# Nanobody variants against a Leptospira guanylyltransferase

The target was the probable molybdenum cofactor guanylyltransferase from Leptospira.

Target sequence: MRAIDTVGIVLAGGKSSRMGRDKSFLSLKSQKFFLLESYKKLKFLCKNVRVSIREEQREEYSKHIENEYLISDSISNLQGPLQGIFSSFLLFQDDPNIRNFLVLAVDIPYMRIKTLARLYSKKEMVGSGIFYRTEEGIEPLCGLYSSEYLRFLFQEFEKGALNSFSPKVLIERGNPYLLEVSEDEKFSFINLNSPEDLRAPKS

Starting nanobody sequence: EVQLVESGGGLVQPGGSLTLSCAASGFAVSDVLMAWYRQAPGKKRELVAYITPSGSTGYMKSVKGRFTISRDNAKNSVYLQMNSLRAEDTAVYYCAAYFMYTQNLYWGQGTLVTVSS

Modelled complex:
């Protein structure tokens, strides 16, 4: 059953310094593949899904996802994943039925639907949201963000009062509910390291 | 059919070494995430080490620096080199294969490692 009070956000548009200096190993076609797999996972869980992209990705991605669902950066003087999160939040800020944003970055390619689904384990939203605690700390790019907290953060950003743009720092400050990662789930949080990690088995 | 067959377990003294092998059939080990898990008596199964298609590896904290996962694509096999073994390493060790697109995790039958003087 797909959640109707939650917007899924696929974060695909971040600029990688690895891709800008010596990073020809990730083509736009490979990036598209990661995006589509992440999109399918969120579409399974959420009625409304949007994809945060860089505008240069639009031509390739629009072949598979309608343009209205592809969200480009809309906020001046903001870089990193918070740009995609805020840009997506702003599209839904006036919809009282939207309570949460389920965020998944394409850089976590082994993430499983059952692990994403556990983010709904609480009936009531808590603080900044519901996130996993890994051995490396809170995973901010796979989590359930509170719409009310994103509104607070965006208001602070507009006032020039936001002194960090790190999603991890911002989540921690908002007293999140943290789920523990089971041993069987640890590999779900592996980050993308090379194009070979995108290889699909032959069908 | 996907099949995983572990071998190389046995009795070893503390400080000793063993190499576990996992022979795979029905798929190429280079195409999927391969992993070793272990389960000690009365404990939950835990991830020990993994190797991705690109060759990136990861280890649980207690075995990092002592265990090495490796892959031989020509033999379609995955290995776990276990050095400086301790009593707490005693467990049944399982080879596992994770298919990202179906999200299925396949297991072998396990091989017992006992570290005892």
């Amino acid at each position: 059953m797909r959640a109707i009070d939650t917007v899924g956000i696929v974060l695909a548009g971040g600029k990688s310094s690895r891709m800008g200096r010596d990073k020809s190993f990730l083509s736009l076609k490979s990036q598209k593949f990661f995006l589509l797999e992440s999109y399918k996972k969120l579409k399974f869980l959420c009625k409304n899904v949007r994809v945060s992209i860089r505008e240069e990705q639009r031509e390739e991605y629009s072949k598979h996802i309608e343009n209205e669902y592809l969200i480009s950066d809309s906020i001046s003087n903001l870089q990193g994943p918070l740009q995609g999160i805020f840009s997506s939040f702003l599209l839904f800020q006036d919809d009282p039925n939207i309570r949460n944003f389920l965020v998944l970055a394409v850089d976590i390619p082994y993430m499983r639907i059952k692990t994403l689904a556990r983010l709904y384990s609480k009936k009531e939203m808590v603080g900044s949201g519901i996130f996993y605690r890994t051995e490396e700390g809170i995973e901010p790019l796979c989590g359930l963000y509170s719409s009310e907290y994103l509104r607070f953060l965006f208001q602070e950003f507009e006032k020039g009062a936001l002194n960090s743009f790190s999603p991890k720092v911002l989540i921690e400050r908002g007293n999140p509910y943290l789920l523990e990662v089971s041993e069987d789930e640890k590999f779900s949080f592996i980050n993308l390291n090379s194009p070979e990690d995108l290889r699909a088995p032959k069908s | 059919e996907v099949q995983l067959v572990e071998s190389g377990g046995g009795l070893v003294q503390p400080g000793g070494s063993l190499t576990l092998s996992c022979a795979a059939s029905g798929f190429a080990v280079s195409d999927v995430l391969m992993a070793w898990y272990r389960q000690a008596p009365g404990k939950k199964r835990e991830l020990v080490a993994y190797i991705t298609p690109s060759g990136s590896t990861g280890y649980m904290k207690s075995v990092k620096g002592r265990f090495t996962i490796s892959r031989d694509n020509a033999k379609n096999s995955v290995y776990l080199q276990m050095n400086s073994l301790r009593a707490e390493d005693t467990a049944v060790y399982y080879c596992a294969a994770y298919f990202m697109y179906t999200q299925n995790l396949y297991w072998g039958q396990g091989t017992l490692v006992t570290v005892s003087s």

All structures and outcomes were predicted by computer, and none was measured in the laboratory.

1. The mutation S56M, in the nanobody's CDR2, left computed binding about the same. Serine had hydrogen-bonded to target N193 and rested against it, whereas methionine lay against target I190. Trading a polar contact for a nonpolar one appeared to be an even exchange, and the starting design remained the parent sequence.

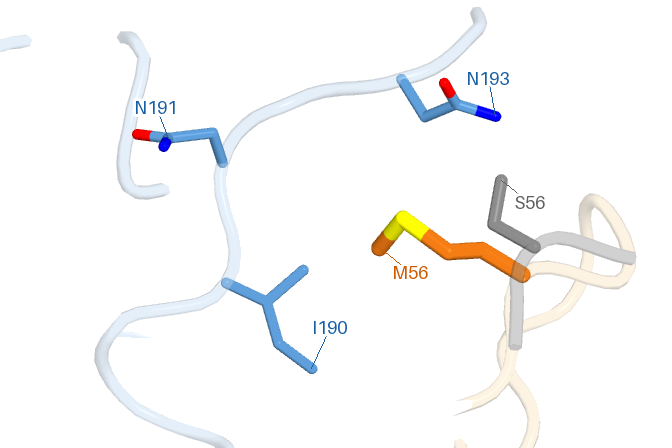
S56M near target I190, N191 and N193, with the old side chain gray, the new one orange and target residues blue. Dashes in these pictures mark polar contacts in a single prediction; the text counts only contacts that most of the models share.

2. S56L was predicted to bind about as well as the parent sequence and was not kept. Leucine gave up the contacts with target N193 and only grazed I190, while binder L47 lost its backbone hydrogen bond to target E183. Both replacements of S56 suggested that its bond to N193 was dispensable.

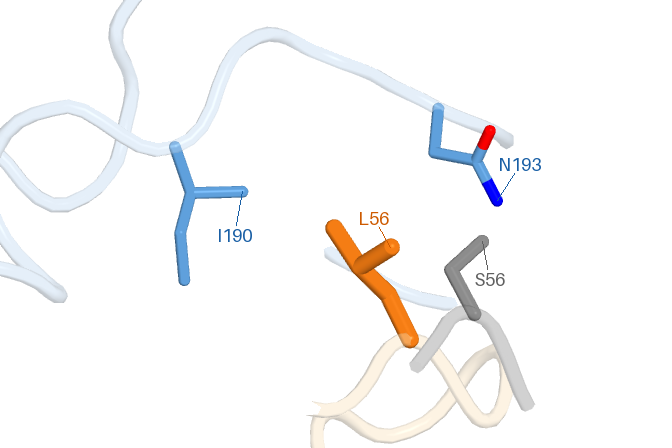
S56L beside target I190 and N193.

3. Y98R+L105N, in CDR3, was expected to hurt. In the parent sequence, Y98 lay against target Y110, R112 and F187, and L105 also touched F187. The variant could not be placed reliably, but polar side chains plausibly suited this largely aromatic patch poorly, and arginine may have been repelled by target R112.

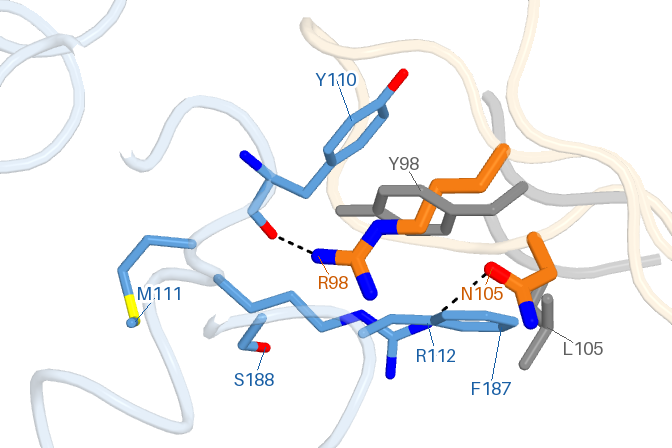
Y98R+L105N with target Y110, R112 and F187.

4. Computed binding went down with S30D+L33I+Y50Q. In CDR1, S30 had made a backbone hydrogen bond to target R199 and L33 had covered target Y110 and F187, while Y50 in CDR2 had met target I190. No dependable pose emerged. Poorer hydrophobic packing was a possible cause, though no single mutation could be blamed.

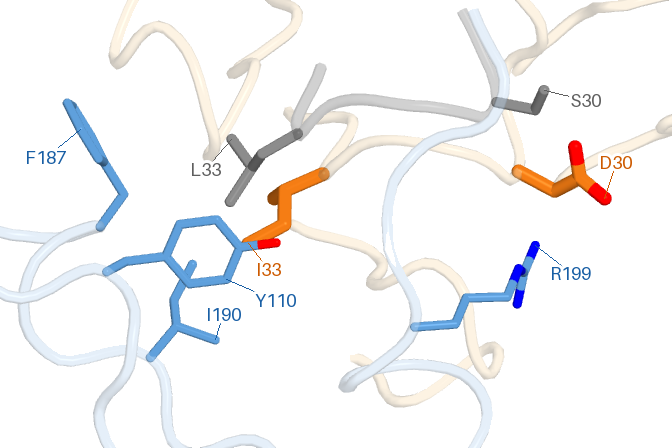
L33I and S30D with target Y110, F187, I190 and R199.

5. The variant S54K+L105F was predicted to bind worse, so the parent sequence again stood. Lysine replaced a small CDR2 serine that had hydrogen-bonded to target D197, and phenylalanine enlarged the CDR3 side chain touching target F187. With the resulting pose uncertain, the contacts offered no explanation.

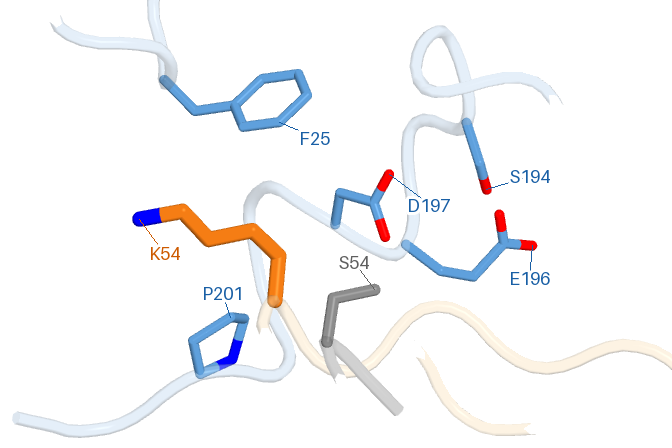
S54K near target S194, E196 and D197.

6. With S56K+Y101I the modelled interface improved, and both mutations entered the parent sequence. The pose shifted, and K56 hydrogen-bonded to the backbone of target N191 in place of serine's bond to N193. In CDR3, Y101 had touched target F33, E37, R199, A200 and P201 and bonded to the backbone of L198; isoleucine kept only F33. Binder T52 and S54 each lost a hydrogen bond to target D197, while T52 gained target Y110 and binder M100 gained target F33. The benefit may have come from the new seating, and could not be assigned to either mutation alone.

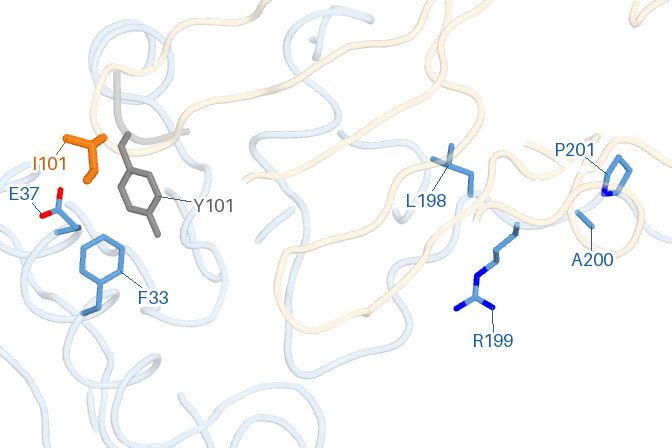
Y101I among target F33, E37 and L198 to P201.

7. Computed binding went down sharply with S54M+Y98K, and the variant had no trustworthy pose. Binder S54 by then lacked a steady partner, whereas Y98 still lay against target Y110, R112 and F187. Exchanging that ring for a positive charge was therefore the likelier cause, in keeping with variant 3, although it was not tested alone.

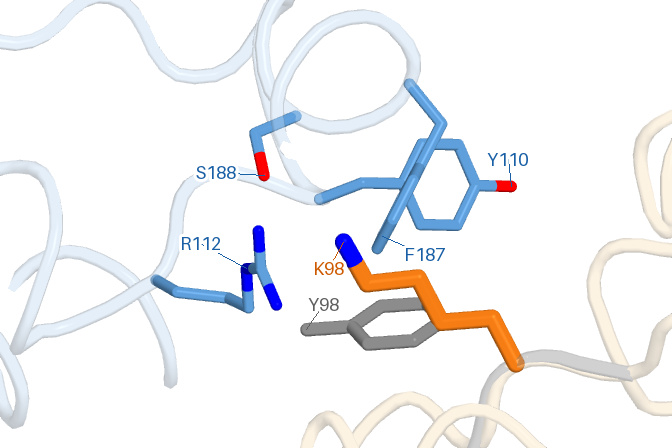
Y98K, overlaid on the pose of the parent sequence, with target Y110, R112, F187 and S188.

8. Y50L+T52K+S54D, all in CDR2, was expected to hurt. L50 kept target I190 and added L198, and D54 found no steady partner. K52 gave up threonine's packing against target Y110 and bonded to the backbone of N191, a bond that binder K56 lost. Binder A35 and Y37 gained contact with target F187, and binder E46 no longer sat close to the like charge of target E183. These mixed changes did not clearly account for the decline.

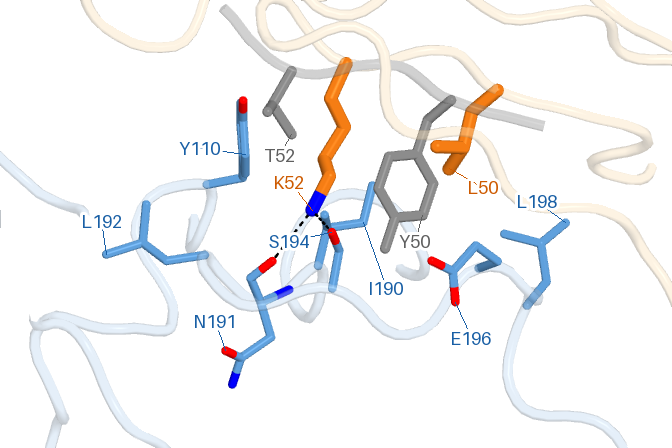
T52K and Y50L with target Y110, I190, N191 and L198.

9. The modelled interface deteriorated with Y98F+M100L in CDR3. Lacking the hydroxyl, F98 retained target Y110 and F187 but lost R112. L100 retained target P109 and Y110 but lost F33 and F34, which the longer methionine had reached. As the pose shifted, binder T52 moved from target Y110 to I190. Shorter reach at either mutated position could have been responsible, and neither mutation was kept.

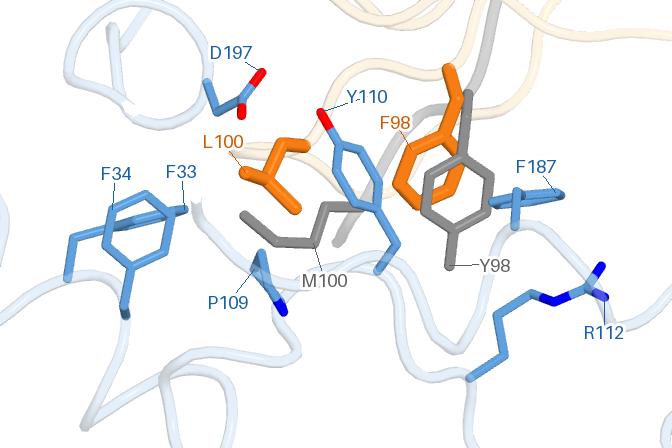
M100L and Y98F with target F33, F34, P109, Y110, R112 and F187.

10. T52I+S54F+Q103E was predicted to bind better and became the parent sequence. In a shifted pose, F54 settled among target L26, L28, F34, L192 and L198, where serine had made no steady contact. I52 kept target Y110 and added L192. In CDR3, E103 preserved glutamine's contact with target R112 and its bond to the backbone of I113, and also packed against I113. Binder D31 and P53 now met target K29 and L28 respectively, while binder M100 and I101 left target F33. Burial of the new ring in a hydrophobic pocket was an attractive explanation, but the three mutations were not separated.

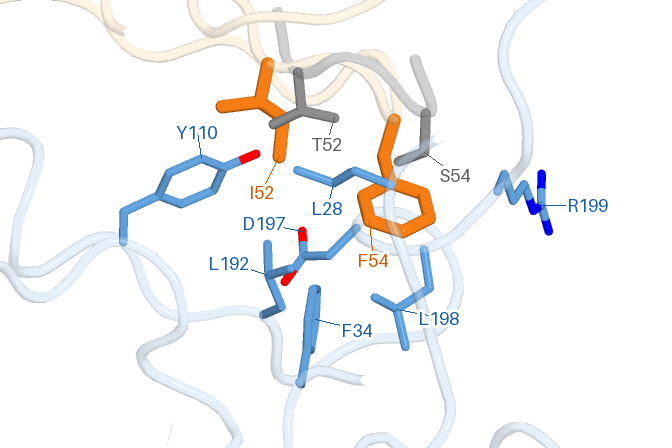
S54F and T52I with target L28, F34, Y110, L192 and L198.

11. Y50G+E103S was expected to hurt greatly. Glycine removed the CDR2 ring that had covered target I190, and serine shortened the side chain lying along target R112 and I113. Lost packing at either site, or a more flexible CDR2, might have contributed, but the variant's position on the target was too uncertain to tell.

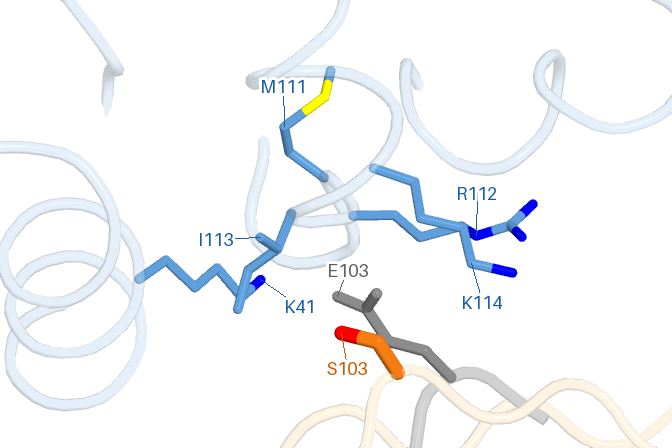
E103S near target K41, R112, I113 and K114.

12. The modelled interface deteriorated markedly with L33A+Y98W. Alanine still touched target F187 but no longer reached Y110, while tryptophan met target Y110, R112 and F187 as tyrosine had. New contacts from binder I52 to target I190 and from binder K56 to target N191 evidently did not compensate.

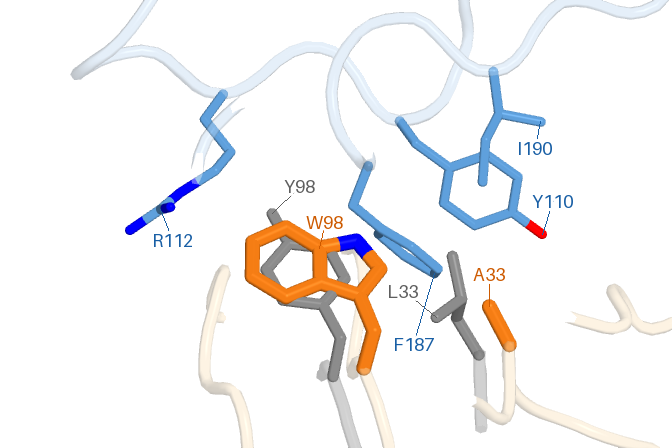
L33A+Y98W with target Y110, R112, F187 and I190.

13. With Y98W alone, computed binding went down. The larger ring kept the same partners, but binder F54 lost target L28, binder M100 lost target Q31, and binder L105 lost target F187. Its bulk probably disturbed the fit elsewhere. The drop was smaller than in variant 12, which suggested that L33A had done additional harm there. Y98 stayed in the parent sequence.

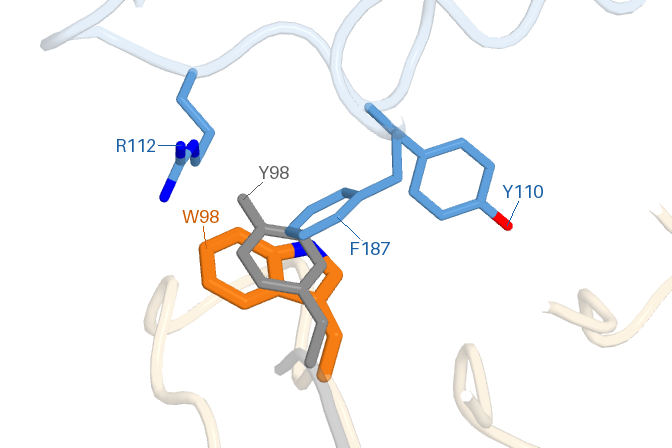
Y98W against target Y110, R112 and F187.

14. I101Y was expected to help and was carried forward. Isoleucine had touched only target Q31, whereas tyrosine lay against target L28, Q31, K32 and E37 and hydrogen-bonded to the backbones of L28 and K32. This restored the starting residue, now with largely different partners. A broad ring with a polar tip seemed well matched to this target loop.

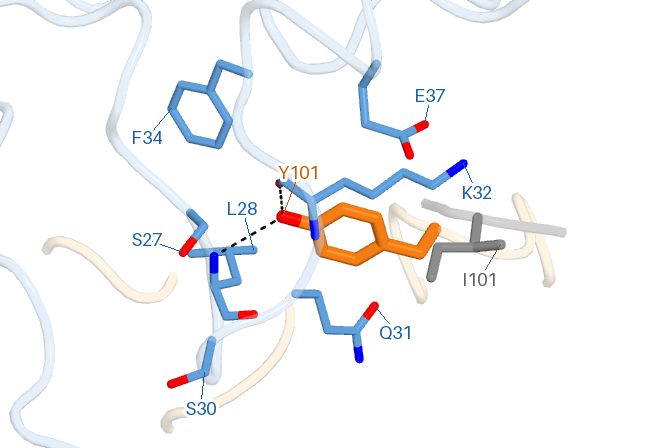
I101Y with target L28, Q31, K32 and E37.

15. Y50H+Y101F was predicted to bind worse. H50 still touched target I190. F101 kept target K32 and E37 but lost both backbone hydrogen bonds and the packing against L28 and Q31, and binder M100 also lost target L28. The pattern pointed to the hydroxyl of Y101 as an anchor, although a cost from histidine could not be excluded.

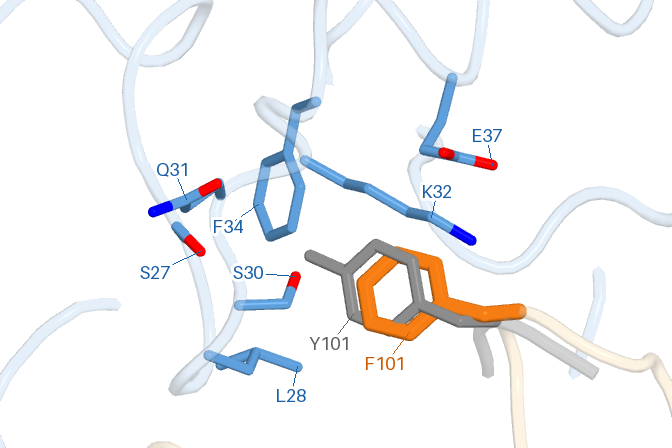
Y101F with target L28, Q31, K32 and E37.

16. With F54E+Y101H the modelled interface deteriorated. E54 left the hydrophobic pocket and hydrogen-bonded to target S30, while H101 exchanged tyrosine's loop contacts for a bond to target E37. The pose shifted, and binder D31, P53 and K56 lost contacts with target K29, L28 and N191 respectively. A carboxylate is costly to bury among nonpolar side chains, but either mutation could have contributed.

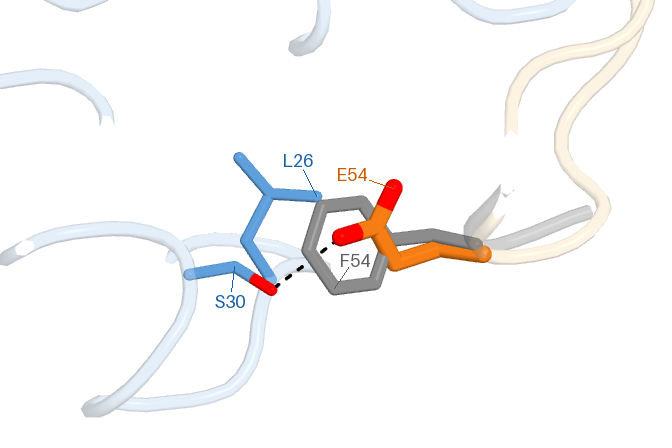
F54E with target L26 and S30, the earlier binder overlaid on the variant's pose.

17. Computed binding went down with D31N in CDR1, and aspartate was retained. Asparagine still rested against target K29 but could not form the salt bridge. Because the two side chains are nearly the same size, the missing charge was the probable cause.

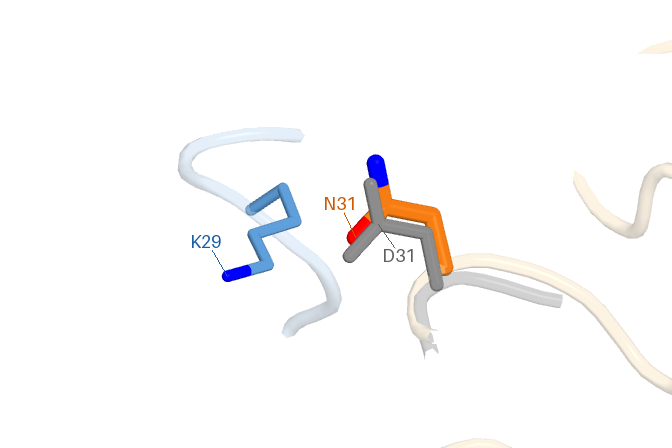
D31N beside target K29.

The best design overall was variant 14, which differed from the start by T52I+S54F+S56K+Q103E. It was predicted to bind far better than the starting nanobody, with moderate confidence in its modelled interface.

Final sequence: EVQLVESGGGLVQPGGSLTLSCAASGFAVSDVLMAWYRQAPGKKRELVAYIIPFGKTGYMKSVKGRFTISRDNAKNSVYLQMNSLRAEDTAVYYCAAYFMYTENLYWGQGTLVTVSS

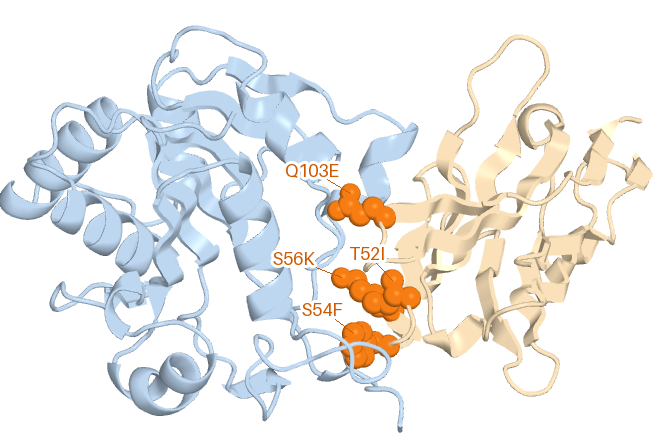
The final complex, with the target pale blue, the binder pale orange and the side chains that differ from the start as orange spheres.

The predictions favored a binder that covered two largely hydrophobic areas of the target. The pocket formed by target L26, L28, F34, L192 and L198 held an aromatic ring, binder F54. The surface around target Y110, F187 and I190 took aliphatic side chains at binder positions 33 and 52 and tyrosines at 50 and 98. The long, flexible binder M100 linked the two areas. Much of this evidence came from combined mutations, but single changes favored tyrosine over tryptophan at 98, tyrosine over isoleucine at 101 and aspartate over asparagine at 31.

Around that core, the favored design paired binder D31 with target K29, and binder K56 with target D197 and the backbone of N191. Binder Y101 bonded to the target backbone at L28 and K32, and binder E103 did so at I113. The predictions disfavored variants that put a charge at binder position 54 or 98, shrank the side chain at 33 or 50, enlarged the ring at 98, or removed the hydroxyl at 101 or the charge at 31 once those residues had engaged the target loop from L28 to K32.